# Substitutions at the interface of a nanobody and RepB

The starting design is a 115-residue nanobody (VHH) with no reliably predicted position on its target, the protein RepB from Lactobacillales. All structures and binding outcomes described here come from prediction, and none has been measured.

Target sequence: MENENRTDWTLPRKNLNPKTKQPYKRGRNWWIVVYPESLPENWKEIISTEPVAISPLHDKDVNADGTKKKPHYHIVFNYKGNKSFEQMDEMARVLRAPIPERVLLQSFK

Starting nanobody sequence: QLQLVESGGGLVQAGGSMRLSCAASRNIIQFTIGWHRQAPGKQRELVAKILYDVTTYADSVKGRFTISRDNTKNTVYLQMNSLKVEDTAVYYCAATLASFNEEYWGQGTQVTVSS

Predicted structure:
């Protein structure tokens, strides 16, 4: 079953970049948006052994229509070896987060 | 550097239940642990996998099989219910460490489901 709902972490997600409509390529650098309200209790323990950088809490961002975005963190994963979307999707699901994304110059915030 | 030993296989009647165990030689908390199976003349296929509390199942076993882990015993289980003759296969435990692209396999355990 291909799960196209990029925020539904309960099932493996389809490898499809919603902006480019292409599969994400394998790579060493990935990022995941996580929501404090959704994170599992042990999330800090889970990522403590991962090669990550965590943003400050984003709690003042707004959508294009003027509505407030939910508070969130960006977690950037910087691996030594290439990871597939499937491998990173597993980690994103563990963090109860939307699909992972490749770190690209224009998409990294 | 990681050894995996499967156990719990054997002969069971269709409709029955069986639990497989995969004992690891060291801590497997960070590993993705999977059960795979290979029936005679077929390719090895993923049955179920677990990373922390996230599970994935093959469509053919959803609702019948449950993967779980006990990190205090470094052991992963596959509970197989409502067994069918077509579940007959050698079942292998595999461990992948996502951070380092490491992959380890056990030797397998035979599961035979009789009608």
């Amino acid at each position: 079953m291909e799960n196209e709902n990029r925020t539904d972490w309960t099932l493996p997600r389809k490898n499809l970049n919603p902006k480019t409509k292409q599969p994400y390529k394998r790579g060493r650098n990935w990022w995941i948006v996580v929501y404090p309200e959704s994170l599992p209790e042990n999330w800090k323990e889970i990522i403590s052994t991962e090669p990550v950088a965590i943003s400050p809490l984003h709690d003042k961002d707004v959508n294009a229509d003027g509505t407030k975005k939910k508070p969130h963190y960006h977690i950037v994963f910087n691996y030594k070896g290439n990871k597939s979307f499937e491998q990173m999707d597993e980690m994103a699901r563990v963090l109860r987060a939307p699909i992972p994304e490749r770190v690209l110059l224009q998409s990294f915030k | 550097q990681l050894q995996l030993v499967e156990s719990g296989g054997g002969l069971v009647q269709a409709g029955g239940s069986m639990r497989l165990s995969c004992a690891a030689s060291r801590n497997i908390i960070q590993f993705t642990i999977g059960w795979h199976r290979q029936a005679p003349g077929k390719q090895r296929e993923l049955v179920a996998k677990i990373l922390y509390d996230v599970t994935t199942y093959a469509d053919s076993v959803k609702g019948r099989f449950t993967i779980s882990r006990d990190n205090t015993k470094n052991t992963v289980y596959l509970q197989m219910n409502s067994l069918k003759v077509e579940d007959t296969a050698v079942y292998y435990c595999a461990a992948t460490l996502a951070s380092f692209n490491e992959e380890y396999w056990g030797q397998g355990t035979q599961v035979t489901v009789s009608s």

Residues are numbered sequentially along each chain, not by an antibody convention. Each trial alters the working design, the best so far, and is compared with it. Substitutions are carried forward only where stated.

## The CDR3 loop

Trial 1. From what the model says, Ser99Leu likely diminishes binding. A small polar side chain in CDR3 becomes larger and hydrophobic, but neither version docks convincingly, so contacts cannot explain the difference.

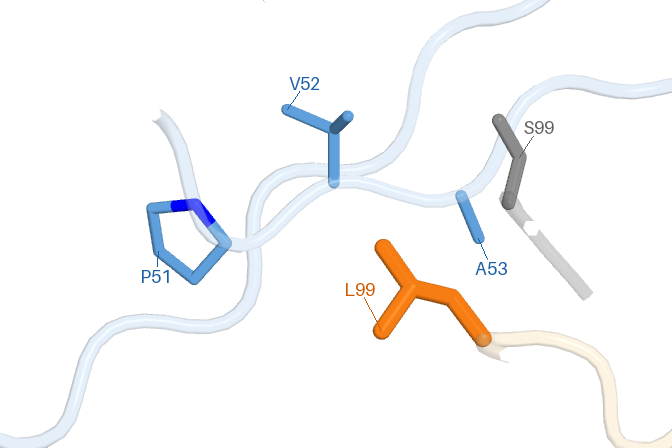
Ser99Leu, with the old binder laid onto the new pose, the old side chain gray, the new one orange, and target Pro51, Val52 and Ala53 blue. Only one of the repeated predictions is pictured each time, with dashes for its possible hydrogen bonds; some don't hold up in repeat predictions, and the text doesn't count them.

Trial 2. If the binder is given Phe100Thr, it will likely bind the target far better. The nanobody now takes a defined position, although Thr100 makes no lasting target contact. The benefit may be indirect: the bulky ring perhaps obstructs docking or favors another CDR3 shape. This variant becomes the working design.

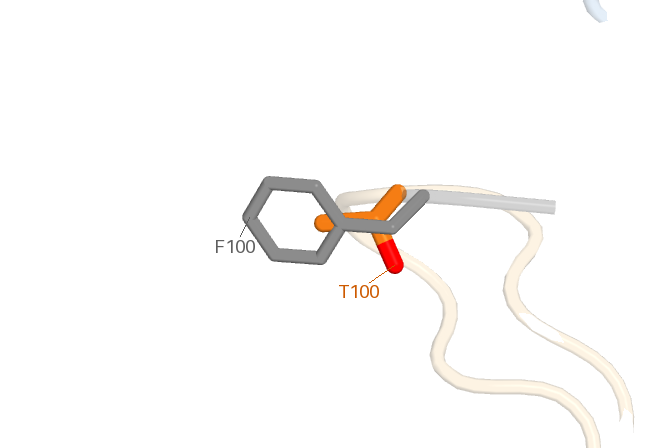
Phe100Thr, with no target residue near enough to be drawn.

## The CDR2 face and the neighboring loops

Trial 3. In the Tyr52Phe variant, the binder's predicted hold on the target is far weaker. Either ring in CDR2 rests against target Ile46 and Val94, both in helices, and binder Gln30 even gains a hydrogen bond to target Thr49. The tyrosine hydroxyl appears to matter, for reasons the contacts do not reveal.

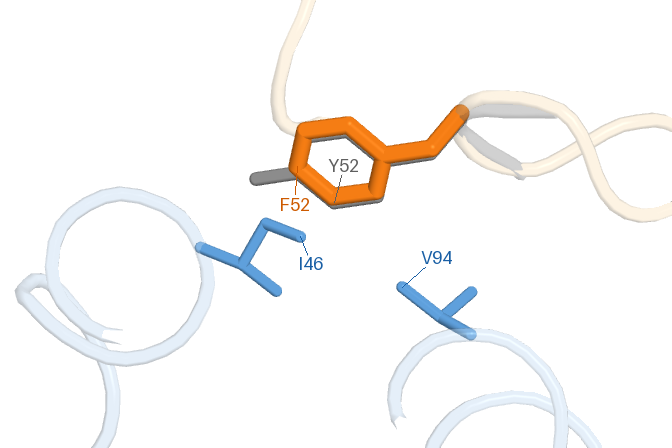
Tyr52Phe beside target Ile46 and Val94.

Trial 4. With Asn101Tyr, the computed affinity falls sharply. In CDR3, Asn101 hydrogen-bonds to target Lys83, Gln87 and the backbone of Asn82, and also lies against Lys83. Tyrosine instead meets target Gly81 and Asn82 and bonds to their backbone, while binder Lys49 loses a salt bridge to target Glu86. The long ring seems unable to reproduce the compact amide's network.

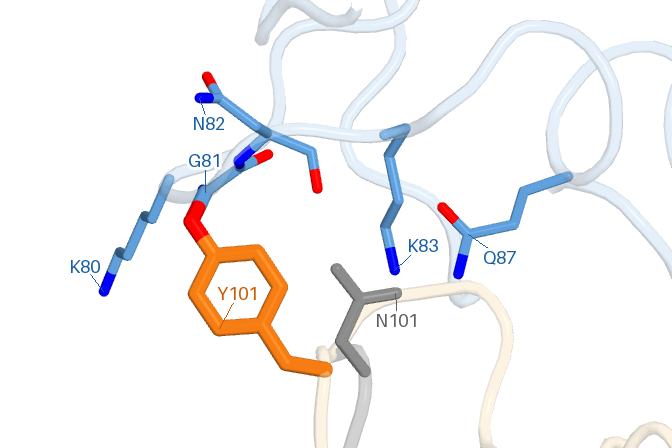
Asn101Tyr with target Lys80, Gly81, Asn82, Lys83 and Gln87.

Trial 5. Following Leu51Arg and Asn101Glu, the modelled complex is far less stable, and the nanobody no longer has a dependable placement. In the working design, Leu51 of CDR2 packs against target Glu90, Met91 and Val94. Arginine brings a charge to this largely nonpolar patch, while glutamate removes the side-chain hydrogen-bond donor at position 101. Either could be responsible.

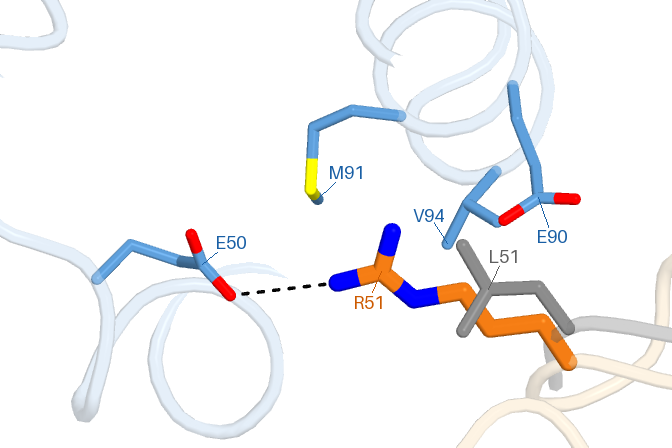
Leu51Arg with target Glu50, Glu90, Met91 and Val94.

Trial 6. The model indicates that Leu51Gln with Thr56Ile likely diminishes binding greatly. The docking again becomes uncertain. Thr56 in CDR2 only grazes target Arg93, so a polar amide in place of the well-packed leucine is the more plausible cause, though the pair does not isolate it.

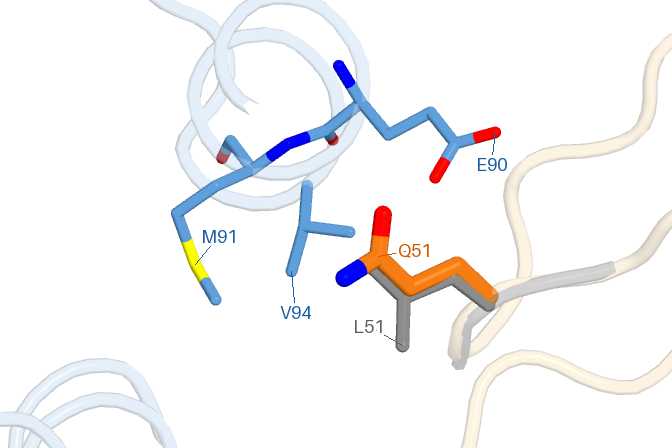
Leu51Gln, with the variant laid onto the earlier design's pose, near target Glu90, Met91 and Val94.

Trial 7. Given Thr32Tyr and Ser99Lys, the binder is expected to bind the target worse. Thr32 in CDR1 has no consistent partner, and tyrosine just reaches target Lys83 and Gln87. Ser99 brushes target Tyr79, whereas Lys99 forms backbone hydrogen bonds with target Lys80 and Gly81 and lies against Lys80. Repulsion between the two lysines may outweigh the added bonds, but Tyr32 could also contribute.

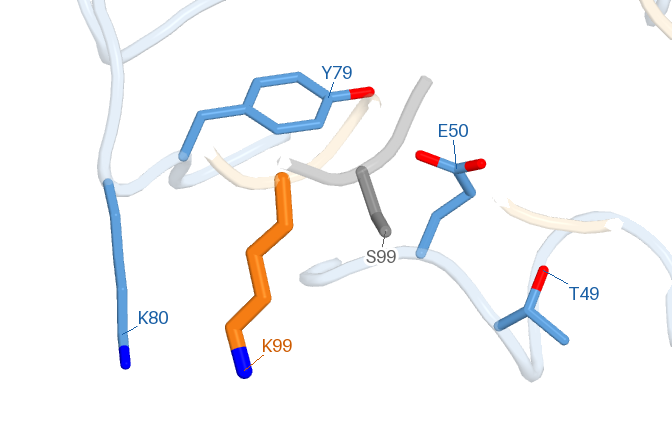
Ser99Lys with target Thr49, Glu50, Tyr79 and Lys80.

Trial 8. In the variant with Tyr52Val and Asp53Asn, the modelled hold on the target is much weaker. Valine still contacts target Ile46 and Val94, and binder Ile29 gains packing against target Glu45. However, Asp53 forms a salt bridge with target Arg96, whereas neutral asparagine merely skims Val94. Both the lost charge pair and the smaller side chain at position 52 may be costly.

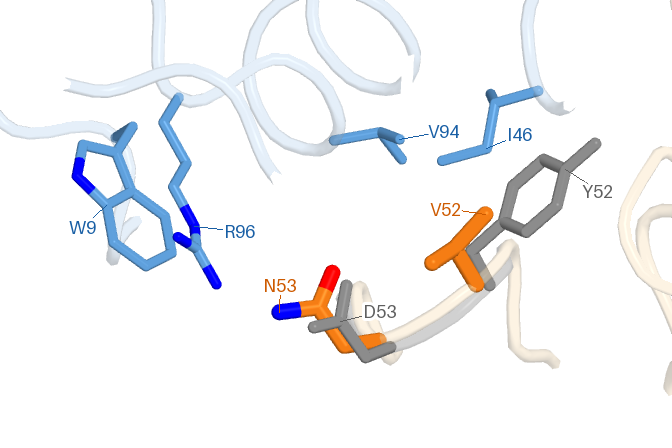
Tyr52Val and Asp53Asn with target Trp9, Ile46, Val94 and Arg96.

Trial 9. With Ser99Leu and Asn101Ser, the predicted affinity drops steeply, and no clear binding position remains. Serine is probably too short to span the hydrogen bonds of Asn101. Leucine at position 99 is already unfavorable in the starting design, so it may add to the loss.

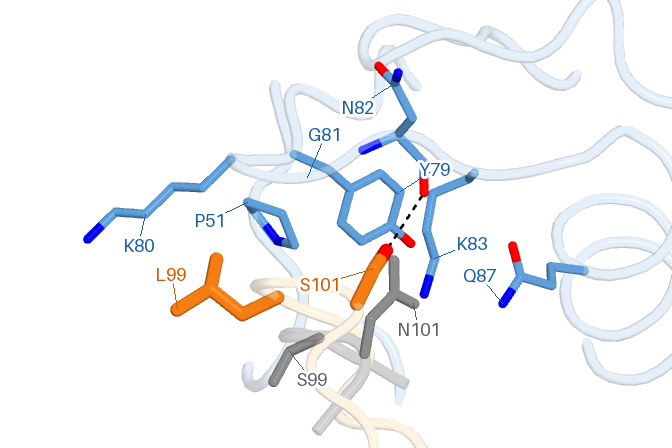
Ser99Leu and Asn101Ser with target Pro51, Tyr79, Lys80, Gly81, Asn82, Lys83 and Gln87.

Trial 10. Following Val54Gln, the computed complex is less stable. Both side chains sit against target Arg93 and Val94. Elsewhere, binder Tyr52 gains a hydrogen bond to target Glu50 and packing against Met91, while binder Gln30 loses its packing against target Thr49. Compact, nonpolar valine may suit this helical surface better, and new contacts evidently need not improve a design.

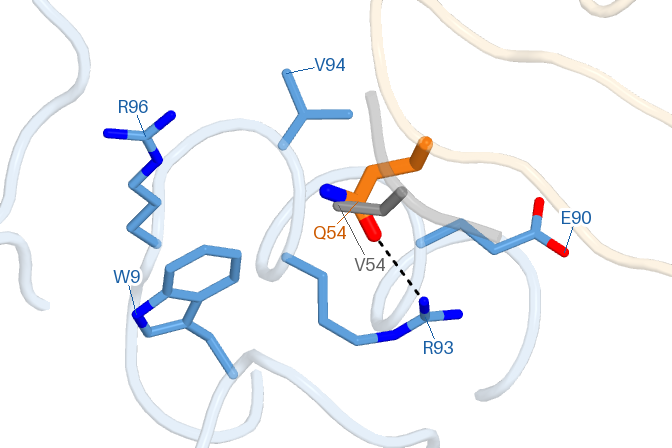
Val54Gln with target Trp9, Glu90, Arg93, Val94 and Arg96.

Trial 11. According to the model, Thr32Lys with Thr56Tyr likely weakens binding severely. Neither threonine has much contact with the target, yet the variant cannot be placed reliably. These peripheral positions may have little tolerance for larger side chains, although the contacts do not establish a cause.

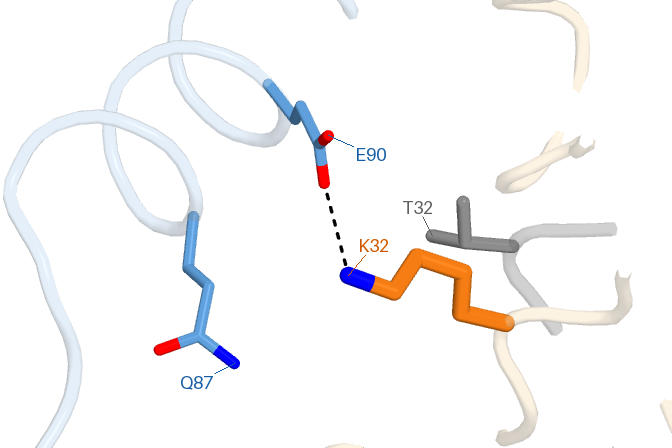
Thr32Lys with target Gln87 and Glu90.

## The target surface from Lys83 to Arg96

Trial 12. If the binder receives Ile33Val and Ala98Phe, it is predicted to bind far better. Position 33 in CDR1 has no persistent target contact in either form. In CDR3, Ala98 offers only a backbone hydrogen bond to target Lys83. Phenylalanine keeps that bond and packs against target Glu50, Gln87, Met88 and Met91. Flexible, nonpolar methionines accommodate aromatic rings well, which probably explains the gain, although a contribution from Val33 cannot be excluded. Both substitutions enter the working design.

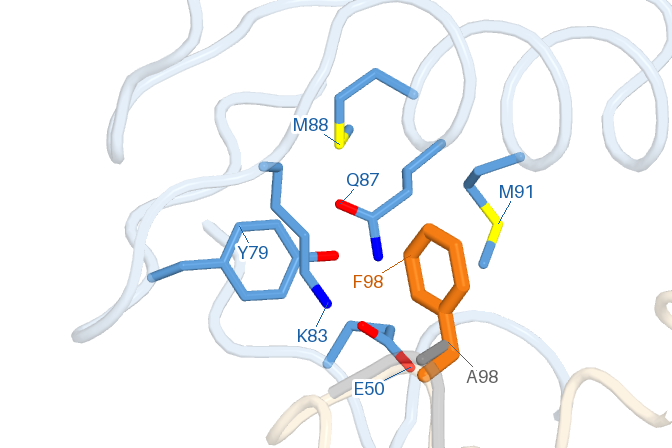
Ala98Phe with target Glu50, Tyr79, Lys83, Gln87, Met88 and Met91.

Trial 13. In the Asn101Thr variant, the binder's expected hold is weaker. Threonine still leans on target Lys83 but makes none of asparagine's hydrogen bonds, presumably because its hydroxyl has too short a reach. Binder Lys49 also loses the packing and salt bridge that it now makes with target Glu90 in the working design.

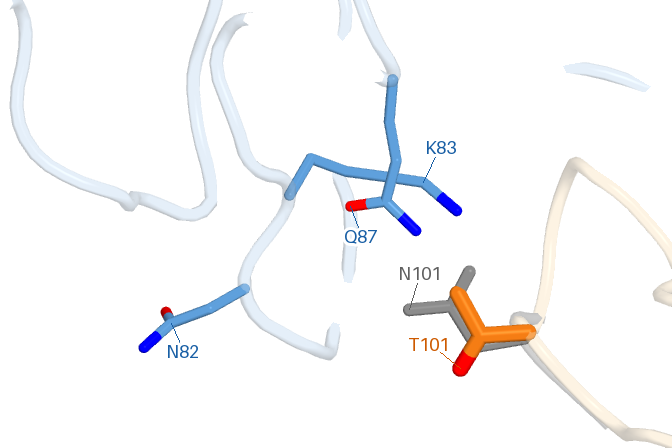
Asn101Thr with target Asn82, Lys83 and Gln87.

Trial 14. With Asp53Gln and Asn101Trp, the modelled affinity falls a long way. Gln53 trades the salt bridge with target Arg96 for a hydrogen bond to the backbone of target Val94. Trp101 covers target Lys83 and Gln87 without hydrogen-bonding, and binder Thr55 loses its backbone bond to target Arg93. Bulk appears to be a poor replacement for these polar links, though the two substitutions are not separated.

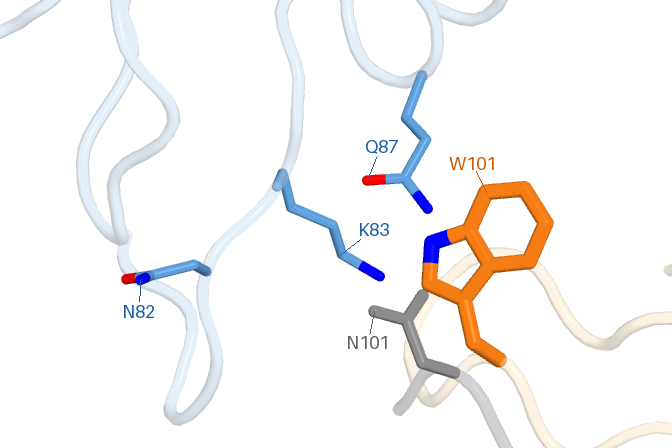
Asn101Trp with target Asn82, Lys83 and Gln87.

Trial 15. Following Asn101Glu alone, the predicted complex is less stable. Glutamate forms a salt bridge with target Lys83 and a hydrogen bond to Gln87, and binder Ser99 gains a backbone bond to Lys83. However, the bond to the target's Asn82 backbone disappears, as do the contacts of binder Lys49, Thr55 and Phe98 with target Glu90, Arg93 and Glu50, respectively. The charge pair seems to come at the expense of the wider fit.

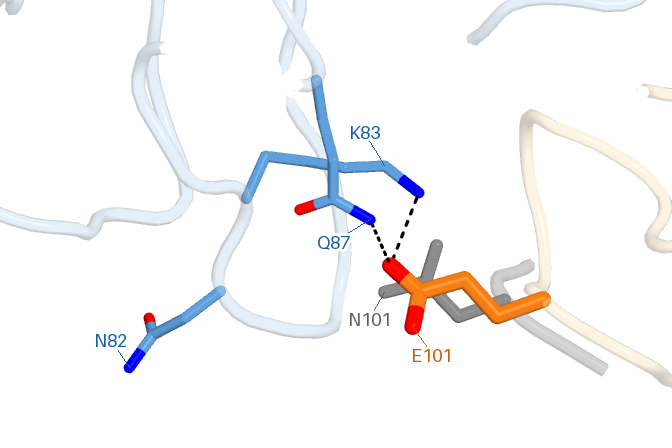
Asn101Glu with target Asn82, Lys83 and Gln87.

Trial 16. From what the model says, Leu51Phe with Thr55Ile likely has little or no effect on binding. Leu51 now contacts target Glu90 and Val94, and phenylalanine extends this packing to Met91. Ile55 only grazes target Arg93, without the backbone bond of Thr55, and binder Lys49 loses its packing against Glu90. Gains and losses may cancel, and the working design is kept.

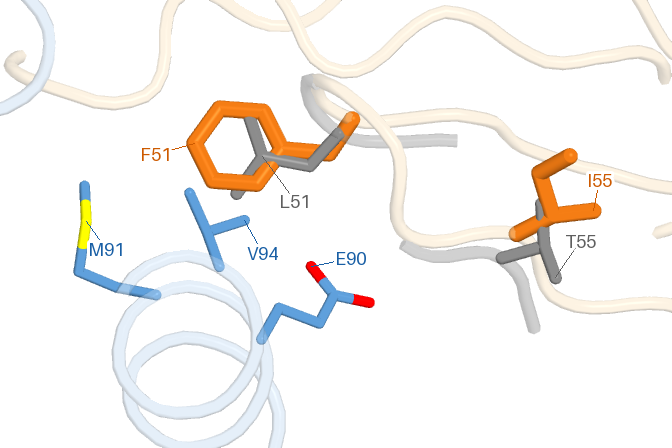
Leu51Phe and Thr55Ile with target Glu90, Met91 and Val94.

Trial 17. Given Phe98Tyr and Asn101His, the binder is expected to bind worse. Tyr98 retains most of phenylalanine's contacts, adding packing against target Lys83 and a bond to the backbone of Gln87, but it leaves Met88. His101 bonds to and packs against target Lys83 and Gln87, yet misses the Asn82 backbone. Either loss could account for the decline.

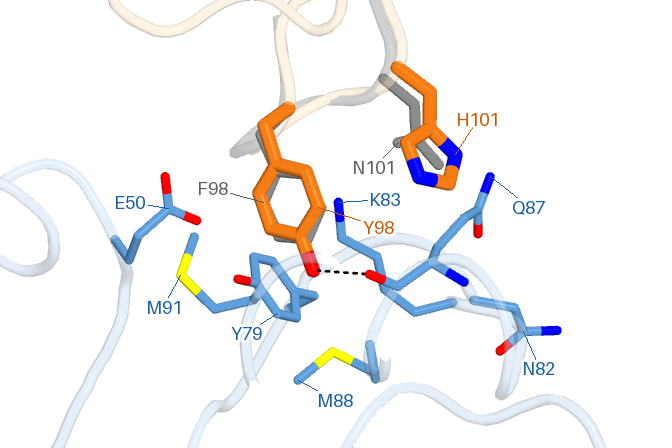
Phe98Tyr and Asn101His with target Glu50, Tyr79, Asn82, Lys83, Gln87, Met88 and Met91.

## The whole interface

The best design of the series is that of trial 12, carrying Ile33Val, Ala98Phe and Phe100Thr. Its interface is modelled with confidence, and it is predicted to bind far better than the starting design.

Final nanobody sequence: QLQLVESGGGLVQAGGSMRLSCAASRNIIQFTVGWHRQAPGKQRELVAKILYDVTTYADSVKGRFTISRDNTKNTVYLQMNSLKVEDTAVYYCAATLFSTNEEYWGQGTQVTVSS

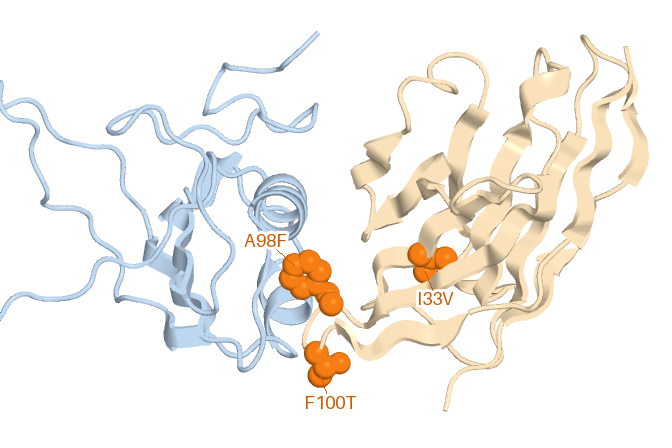
The final complex, with the target pale blue, the binder pale orange and the side chains that differ from the start as orange spheres.

The predictions favor a binder that packs against RepB's helices and makes polar links around them. In CDR2, Leu51, Tyr52 and Val54 gather around target Val94. Position 51 appears to need a hydrophobic side chain, position 52 prefers tyrosine to phenylalanine, and position 54 prefers valine to glutamine. Positive Lys49 and negative Asp53 pair with target Glu90 and Arg96, and Thr55 makes a backbone bond to target Arg93. From CDR1, Gln30 rests on target Thr49.

In CDR3, the predictions favor a nonpolar aromatic ring at position 98 against target Met88 and Met91, and threonine at position 100. At position 101 they favor asparagine, which links target Asn82, Lys83 and Gln87 as no tested replacement does. They disfavor phenylalanine at position 100 and leucine at position 99. Less certainly, because the evidence comes from paired substitutions, they also argue against a polar residue at 51, loss of the charge at 53, lysine at 99, and larger side chains at 32 and 56.